A tyrosine, flanked by a leucine and an aspartate, marks the end of a helix in the target, large ribosomal subunit protein uL23 from an unclassified Parcubacteria group bacterium.

Target sequence: MPQGKNPGLYKIVEKPIVTEKAVSLSGGNKYVFRVSPKTNKVEVRKAIEKLYDVKVKDIRVINVIAKKRQVGRFEGWRSGFKKAIITLEKGFSIEISHS

Starting antibody Fv: VH: QVQLVQSGAEVKKPGASVKVSCKASGYKVDKYYMSWVRQAPGQGLEWMGVIDEDGEPDYAQKLQGRVTMTTDTSTSTAYMELRSLRSDDTAVYYCARTNIRYFKVWGQGTTVTVSS VL: DIQMTQSPSSLSASVGDRVTITCRASEDVYFGLSWYQQKPGKAPKLLIYAFFAYLTGVPSRFSGSGSGTDFTLTISSLQPEDFATYYCQQSYDGETFGQGTKLEIK

Numbering runs sequentially along each chain. Each round is compared with the best design so far, called the reference. All structures and binding effects are computed estimates, untested by experiment.

## Round 1

Problem: The starting design has no dependable pose, so its contacts are unknown. Suppose light-chain Phe52Ile is introduced in CDR-L2. What happens to binding?

Solution: Predicted binding decreases. The variant also lacks a reliable pose, so contacts cannot explain why trading a ring for a branched side chain hurts.

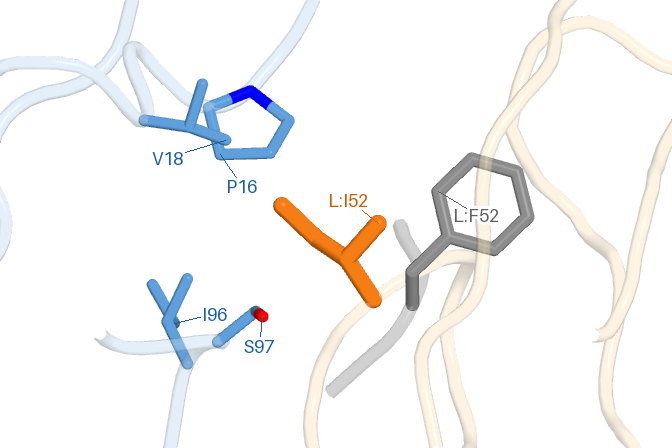
Light-chain Phe52Ile near target Pro16, Val18 and Ile96, with the old side chain gray, the new one orange and target residues blue. Here and below, any dashes link polar atoms that lie close in one sampled model; a bond that most other predictions lack is treated as absent in the text.

## Round 2

Problem: Light-chain Gly32Tyr in CDR-L1 joins Phe52Ile, again with no known contacts. Does binding get better or worse?

Solution: Worse, the prediction says. The placement remains uncertain, and the added tyrosine fails to rescue Phe52Ile.

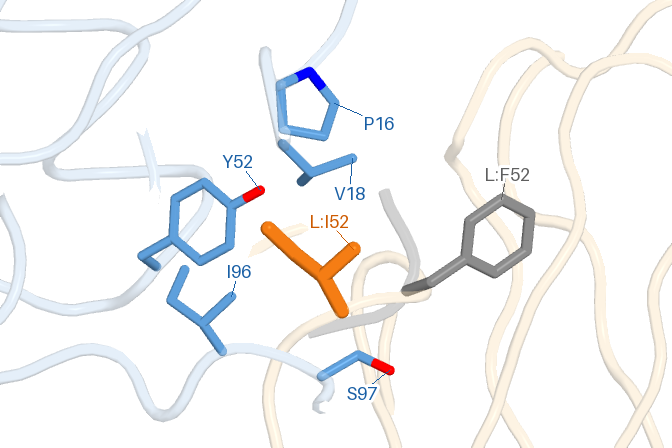
Light-chain Phe52Ile near target Pro16, Tyr52 and Ile96.

## Round 3

Problem: Heavy-chain Tyr32Asp and Asp58Ala alter CDR-H1 and CDR-H2, whose contacts are unknown. Is the pair beneficial, detrimental or neutral?

Solution: Detrimental, as modeled. One negative charge arrives and another leaves, but without a clear pose the cause is unresolved.

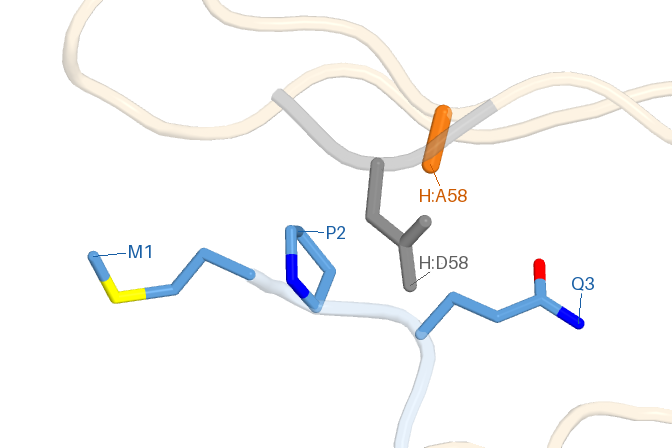
Heavy-chain Asp58Ala near target Met1, Pro2 and Gln3.

## Round 4

Problem: Heavy-chain Ile100Asn in CDR-H3 accompanies light-chain Tyr54Leu in CDR-L2. Neither old residue has established contacts. How does this variant stack up against the reference?

Solution: Ahead in predicted binding, so both swaps are kept. A defined pose emerges. Asn100 hydrogen-bonds to target Asn6 and the Lys50 backbone, which an isoleucine side chain cannot do. Leu54 rests against target Glu95 and Ser97 and pairs backbones with Glu95. Either swap could be responsible.

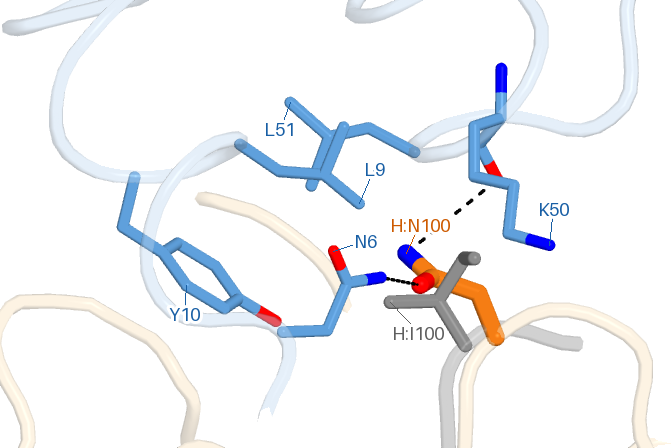
Heavy-chain Ile100Asn near target Asn6, Tyr10 and Lys50.

## Round 5

Problem: Light-chain Tyr49, a framework residue, leans on target Tyr52, while light-chain Phe51 covers target Tyr10, Val13 through Pro16, and Leu51. Do Tyr49Met and Phe51Leu make a tighter or looser binder?

Solution: Looser, by prediction, and the pose becomes uncertain. Both replacements are hydrophobic, so flat ring shape may matter at one or both positions.

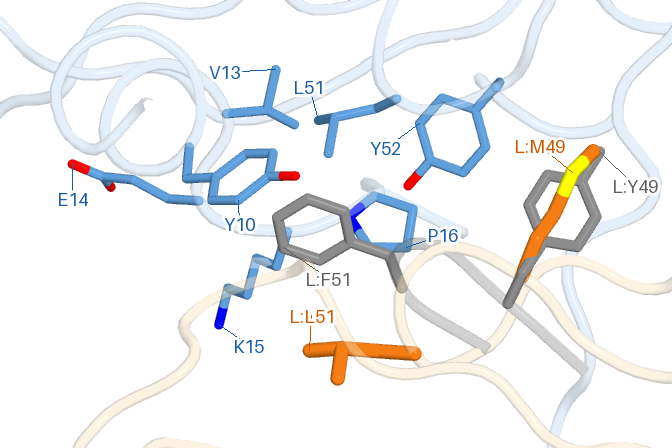
Light-chain Phe51Leu and Tyr49Met near target Pro16, Leu51 and Tyr52.

## Round 6

Problem: Light-chain Phe31 in CDR-L1 lies against target Tyr10, which light-chain Ser91 in CDR-L3 only grazes. Where does a variant with Phe31Leu and Ser91Trp stand?

Solution: Ahead of the reference in the model, and both swaps carry forward. The pose shifts. Leu31 nestles among target Val13, Glu14, Lys15, Phe33, Leu51 and Tyr52, while Trp91 meets target Leu51. Heavy-chain Arg101 now engages target Tyr10. Together the swaps probably bury this largely hydrophobic patch better.

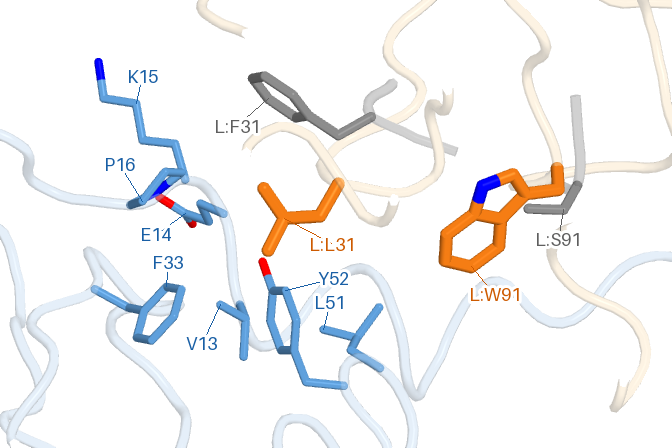
Light-chain Phe31Leu and Ser91Trp near target Val13, Phe33 and Leu51.

## Round 7

Problem: Light-chain Tyr49 contacts target Tyr52. Light-chain Phe52 sits among target Pro16, Val18, Phe33, Tyr52 and Ile96, with backbone hydrogen bonds to Ser97. What happens with Tyr49Asp and Phe52Tyr?

Solution: Predicted binding decreases sharply, leaving no trustworthy pose. Aspartate removes a packing ring, and tyrosine may push a hydroxyl into a nonpolar pocket. Either could be costly.

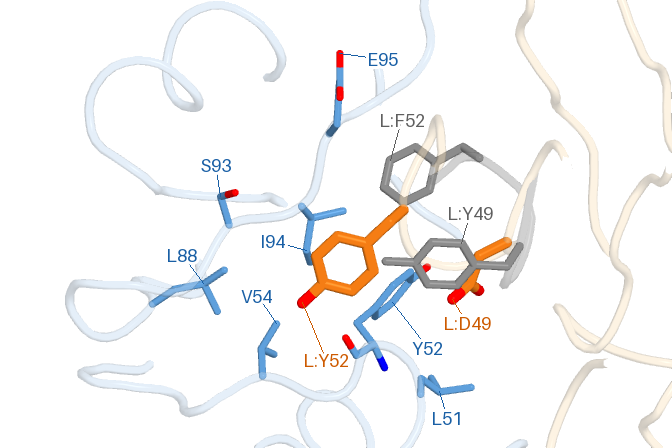
Light-chain Phe52Tyr and Tyr49Asp, overlaid on the reference pose, near target Leu51, Tyr52 and Ile94.

## Round 8

Problem: Light-chain Leu31 fills the patch around target Val13, Phe33 and Leu51, and light-chain Tyr49 touches target Tyr52. Is binding better or worse with Leu31His and Tyr49Ile?

Solution: Much worse, according to the model, which cannot place the variant securely. Polar histidine may suit the patch poorly, and isoleucine lacks the tyrosine's broad face.

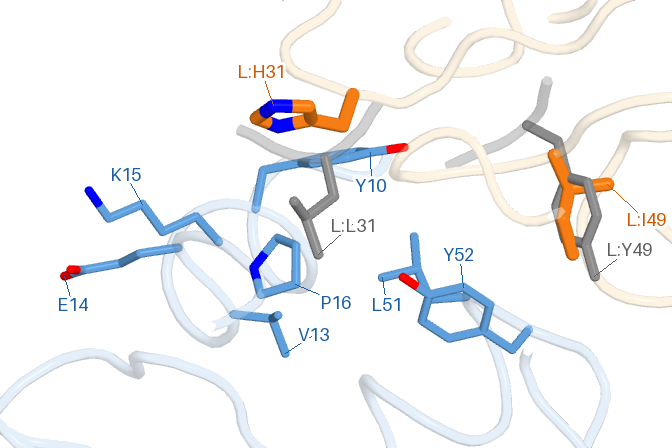
Light-chain Leu31His and Tyr49Ile near target Val13, Leu51 and Tyr52.

## Round 9

Problem: Light-chain Leu54 lies along target Glu95 and Ser97, pairing backbones with Glu95. Is Leu54Phe beneficial, detrimental or neutral?

Solution: Strongly detrimental in the prediction, with no settled pose. The starting design, with tyrosine here, also lacked one, so a ring may be too bulky to let the backbones meet.

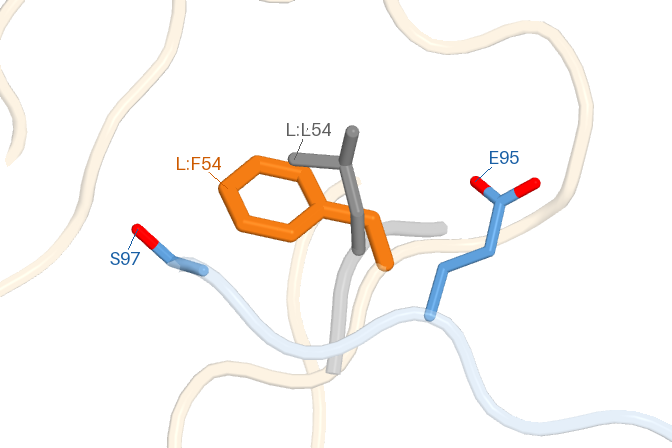
Light-chain Leu54Phe beside target Glu95 and Ser97.

## Round 10

Problem: Heavy-chain Arg101 hydrogen-bonds to target Tyr10 and presses against both it and the like-charged Lys50. Light-chain Ala50 touches target Tyr52 and bonds to it through its own backbone. How do Arg101Leu and Ala50Leu stack up?

Solution: Far behind in modeled binding, with the pose in doubt. Relief from charge repulsion may be outweighed by lost Tyr10 contacts, or Leu50 may crowd target Tyr52.

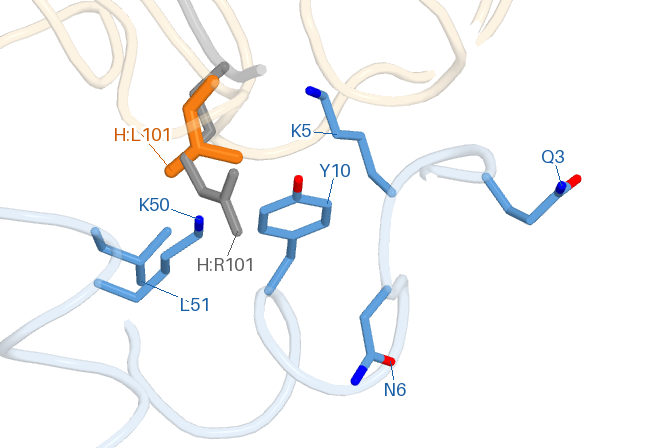
Heavy-chain Arg101Leu near target Gln3, Tyr10 and Lys50.

## Round 11

Problem: Heavy-chain Thr98 in CDR-H3 makes no lasting target contact, while light-chain Phe52 occupies its hydrophobic pocket. Do Thr98Ser and Phe52Ile tighten or loosen binding?

Solution: They loosen it, by prediction. Ser98 also stays clear of the target. Ile52 keeps target Pro16, Ile96 and the Ser97 bonds but loses Val18, Phe33 and Tyr52. The shorter side chain probably underfills the pocket.

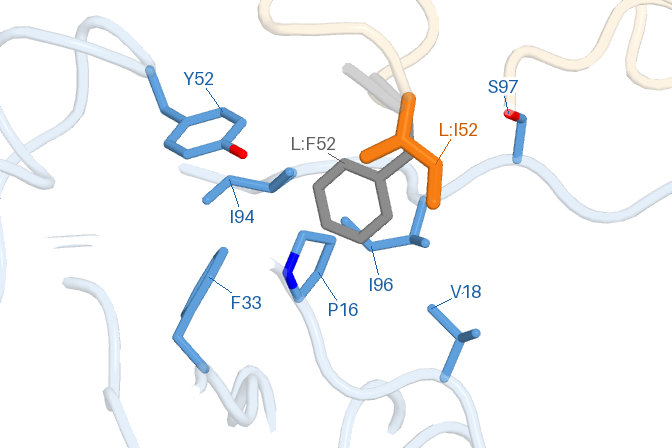
Light-chain Phe52Ile near target Val18, Phe33 and Tyr52.

## Round 12

Problem: Heavy-chain Tyr33 in CDR-H1 touches target Met1 and hydrogen-bonds to its backbone, while heavy-chain Pro57 in CDR-H2 has no consistent contact. Where do Tyr33Ala and Pro57Thr leave the design?

Solution: About level in predicted binding, so the reference stays. Ala33 lets go of Met1, and Thr57 merely brushes target Pro2. The target's N-terminal tip seems to contribute little.

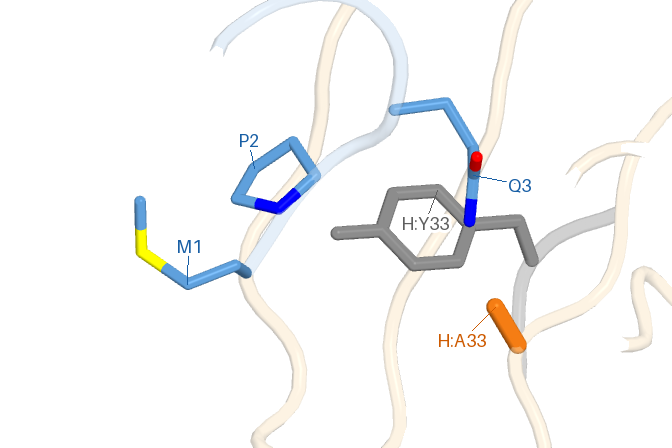
Heavy-chain Tyr33Ala near target Met1, Pro2 and Gln3.

## Round 13

Problem: Heavy-chain Tyr33 contacts target Met1, and light-chain Tyr49 contacts target Tyr52. What happens with Tyr33Phe and Tyr49Pro?

Solution: Computed binding drops steeply, and no clear pose survives. Since position 33 tolerated alanine, proline is the likelier cause: it removes a ring contact and may distort the backbone entering CDR-L2.

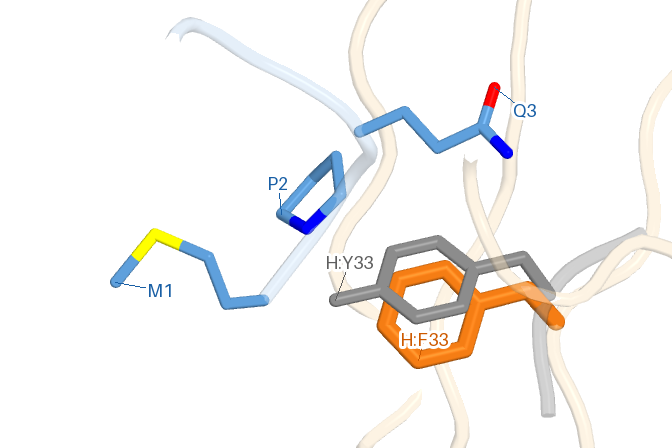
Heavy-chain Tyr33Phe, overlaid on the reference pose, near target Met1, Pro2 and Gln3.

## Round 14

Problem: Heavy-chain Glu56 in CDR-H2 skims target Pro2. Heavy-chain Tyr102 in CDR-H3 hydrogen-bonds to target Asp53 and the Leu51 backbone. Are Glu56Asp and Tyr102Leu better or worse for binding?

Solution: Far worse, most likely, and the modeled pose is unreliable. Leucine's side chain cannot make either hydrogen bond, which plausibly matters more than shortening a peripheral acid.

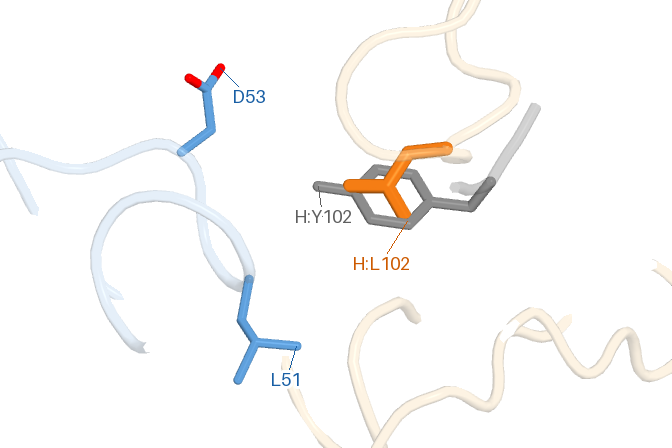
Heavy-chain Tyr102Leu near target Leu51 and Asp53.

## Round 15

Problem: Light-chain Tyr92 in CDR-L3 rests on target Tyr10 and Lys11. Is Tyr92Phe beneficial, detrimental or neutral?

Solution: Beneficial, as computed, so the swap is kept. Phe92 holds the same contacts. Light-chain Trp91 gains target Tyr10 and heavy-chain Asn99 bonds to target Lys50, though heavy-chain Arg101 loses its Tyr10 hydrogen bond. Shedding a hydroxyl that had no bond to the target may let the rings settle more snugly.

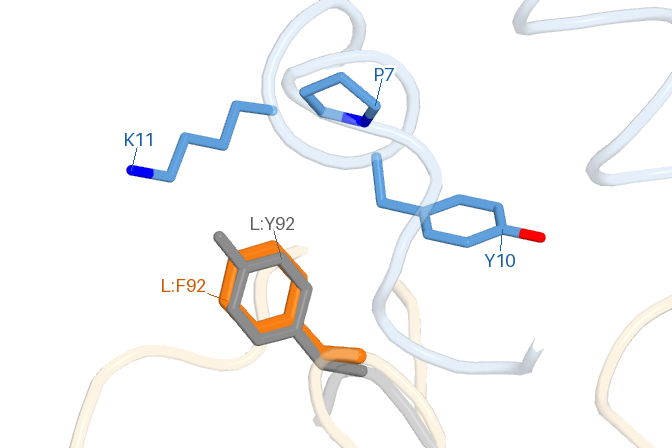
Light-chain Tyr92Phe near target Pro7, Tyr10 and Lys11.

## Round 16

Problem: Heavy-chain Arg101 now lies against target Gln3 and Tyr10, and light-chain Phe52 still fills its pocket. How does a variant with Arg101Lys and Phe52Ile compare?

Solution: Far behind, by prediction. Lys101 leaves those partners for the target Lys50 backbone and a salt bridge with Asp53. Ile52 again loses target Val18, Phe33 and Tyr52, and heavy-chain Tyr102 loses its bond to target Leu51. The new polar contacts apparently cannot repay these losses.

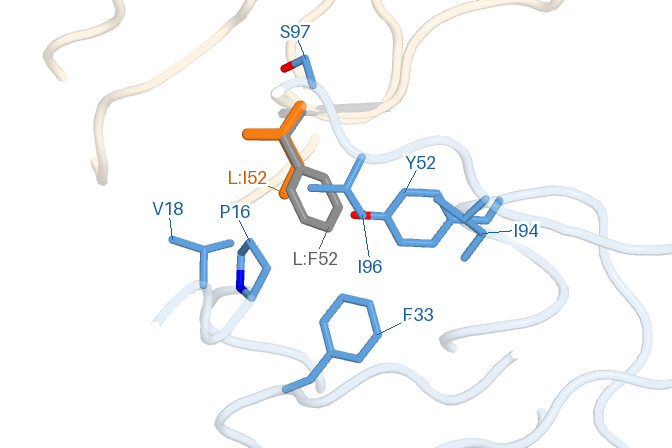
Light-chain Phe52Ile near target Pro16, Val18 and Phe33.

## Round 17

Problem: Heavy-chain Tyr102 hydrogen-bonds to the target Leu51 backbone, while light-chain Gly32 has no stable contact. Do Tyr102Lys and Gly32Tyr give a tighter or looser binder?

Solution: Much looser, in the model. Tyr32 touches target Tyr10 and bonds to the Leu9 and Val13 backbones, but Lys102 hardly reaches target Asp53. Losing the Leu51 bond may outweigh the additions.

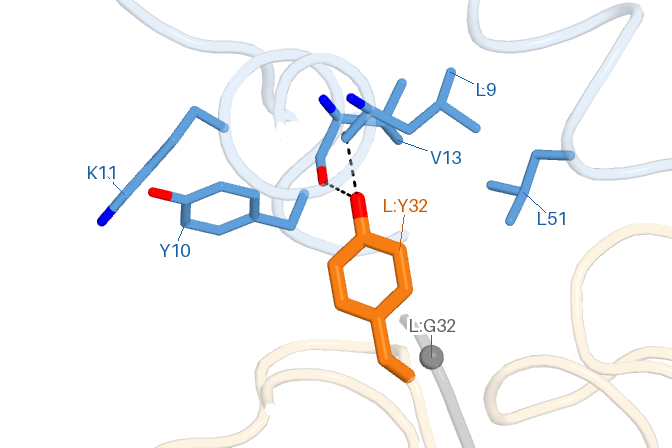
Light-chain Gly32Tyr near target Leu9, Tyr10 and Val13.

## Round 18

Problem: Heavy-chain Tyr102 bonds to the target Leu51 backbone. Where does Tyr102Lys alone stand?

Solution: Far behind the reference in predicted binding, without a dependable pose. This swap suffices for a large loss. Since the leucine variant also fared badly, the site probably needs a hydroxyl held on a rigid ring.

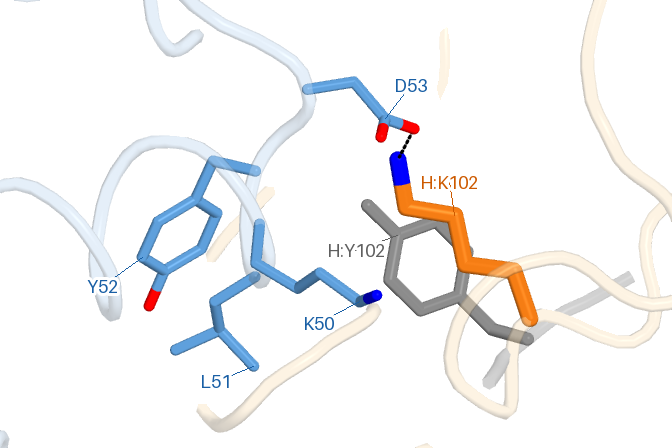
Heavy-chain Tyr102Lys near target Lys50, Leu51 and Asp53.

## What the target wants

The best design comes from round 15 and carries heavy-chain Ile100Asn with light-chain Phe31Leu, Tyr54Leu, Ser91Trp and Tyr92Phe. Its predicted binding is far better than the starting design's, though the interface is modeled with only moderate confidence.

Final sequence: VH: QVQLVQSGAEVKKPGASVKVSCKASGYKVDKYYMSWVRQAPGQGLEWMGVIDEDGEPDYAQKLQGRVTMTTDTSTSTAYMELRSLRSDDTAVYYCARTNNRYFKVWGQGTTVTVSS VL: DIQMTQSPSSLSASVGDRVTITCRASEDVYLGLSWYQQKPGKAPKLLIYAFFALLTGVPSRFSGSGSGTDFTLTISSLQPEDFATYYCQQWFDGETFGQGTKLEIK

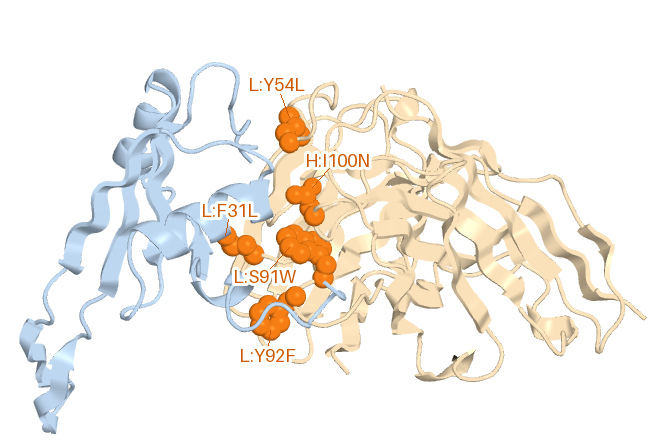
The final complex, with the target pale blue, the binder pale orange and side chains that differ from the start as orange spheres.

The predictions favor hydrophobic packing by the light chain: Phe52 in the pocket lined by target Pro16, Val18, Phe33, Tyr52 and Ile96, Leu31 near target Val13 and Leu51, and Tyr49 and small Ala50 against target Tyr52. Light-chain Trp91 and Phe92 cover target Tyr10, while Leu54 allows backbone pairing with target Glu95. Several of these preferences rest on paired swaps and are tentative.

From the heavy chain, the predictions favor hydrogen bonds to the target's Lys50 and Leu51 backbone, supplied by Asn100 and Tyr102, with Arg101 against target Tyr10. Heavy-chain positions 33 and 57 appear more forgiving.

The models argue against a ring at light-chain position 54, replacing light-chain Tyr49 or Phe52 or heavy-chain Tyr102, and giving up established packing for new polar contacts.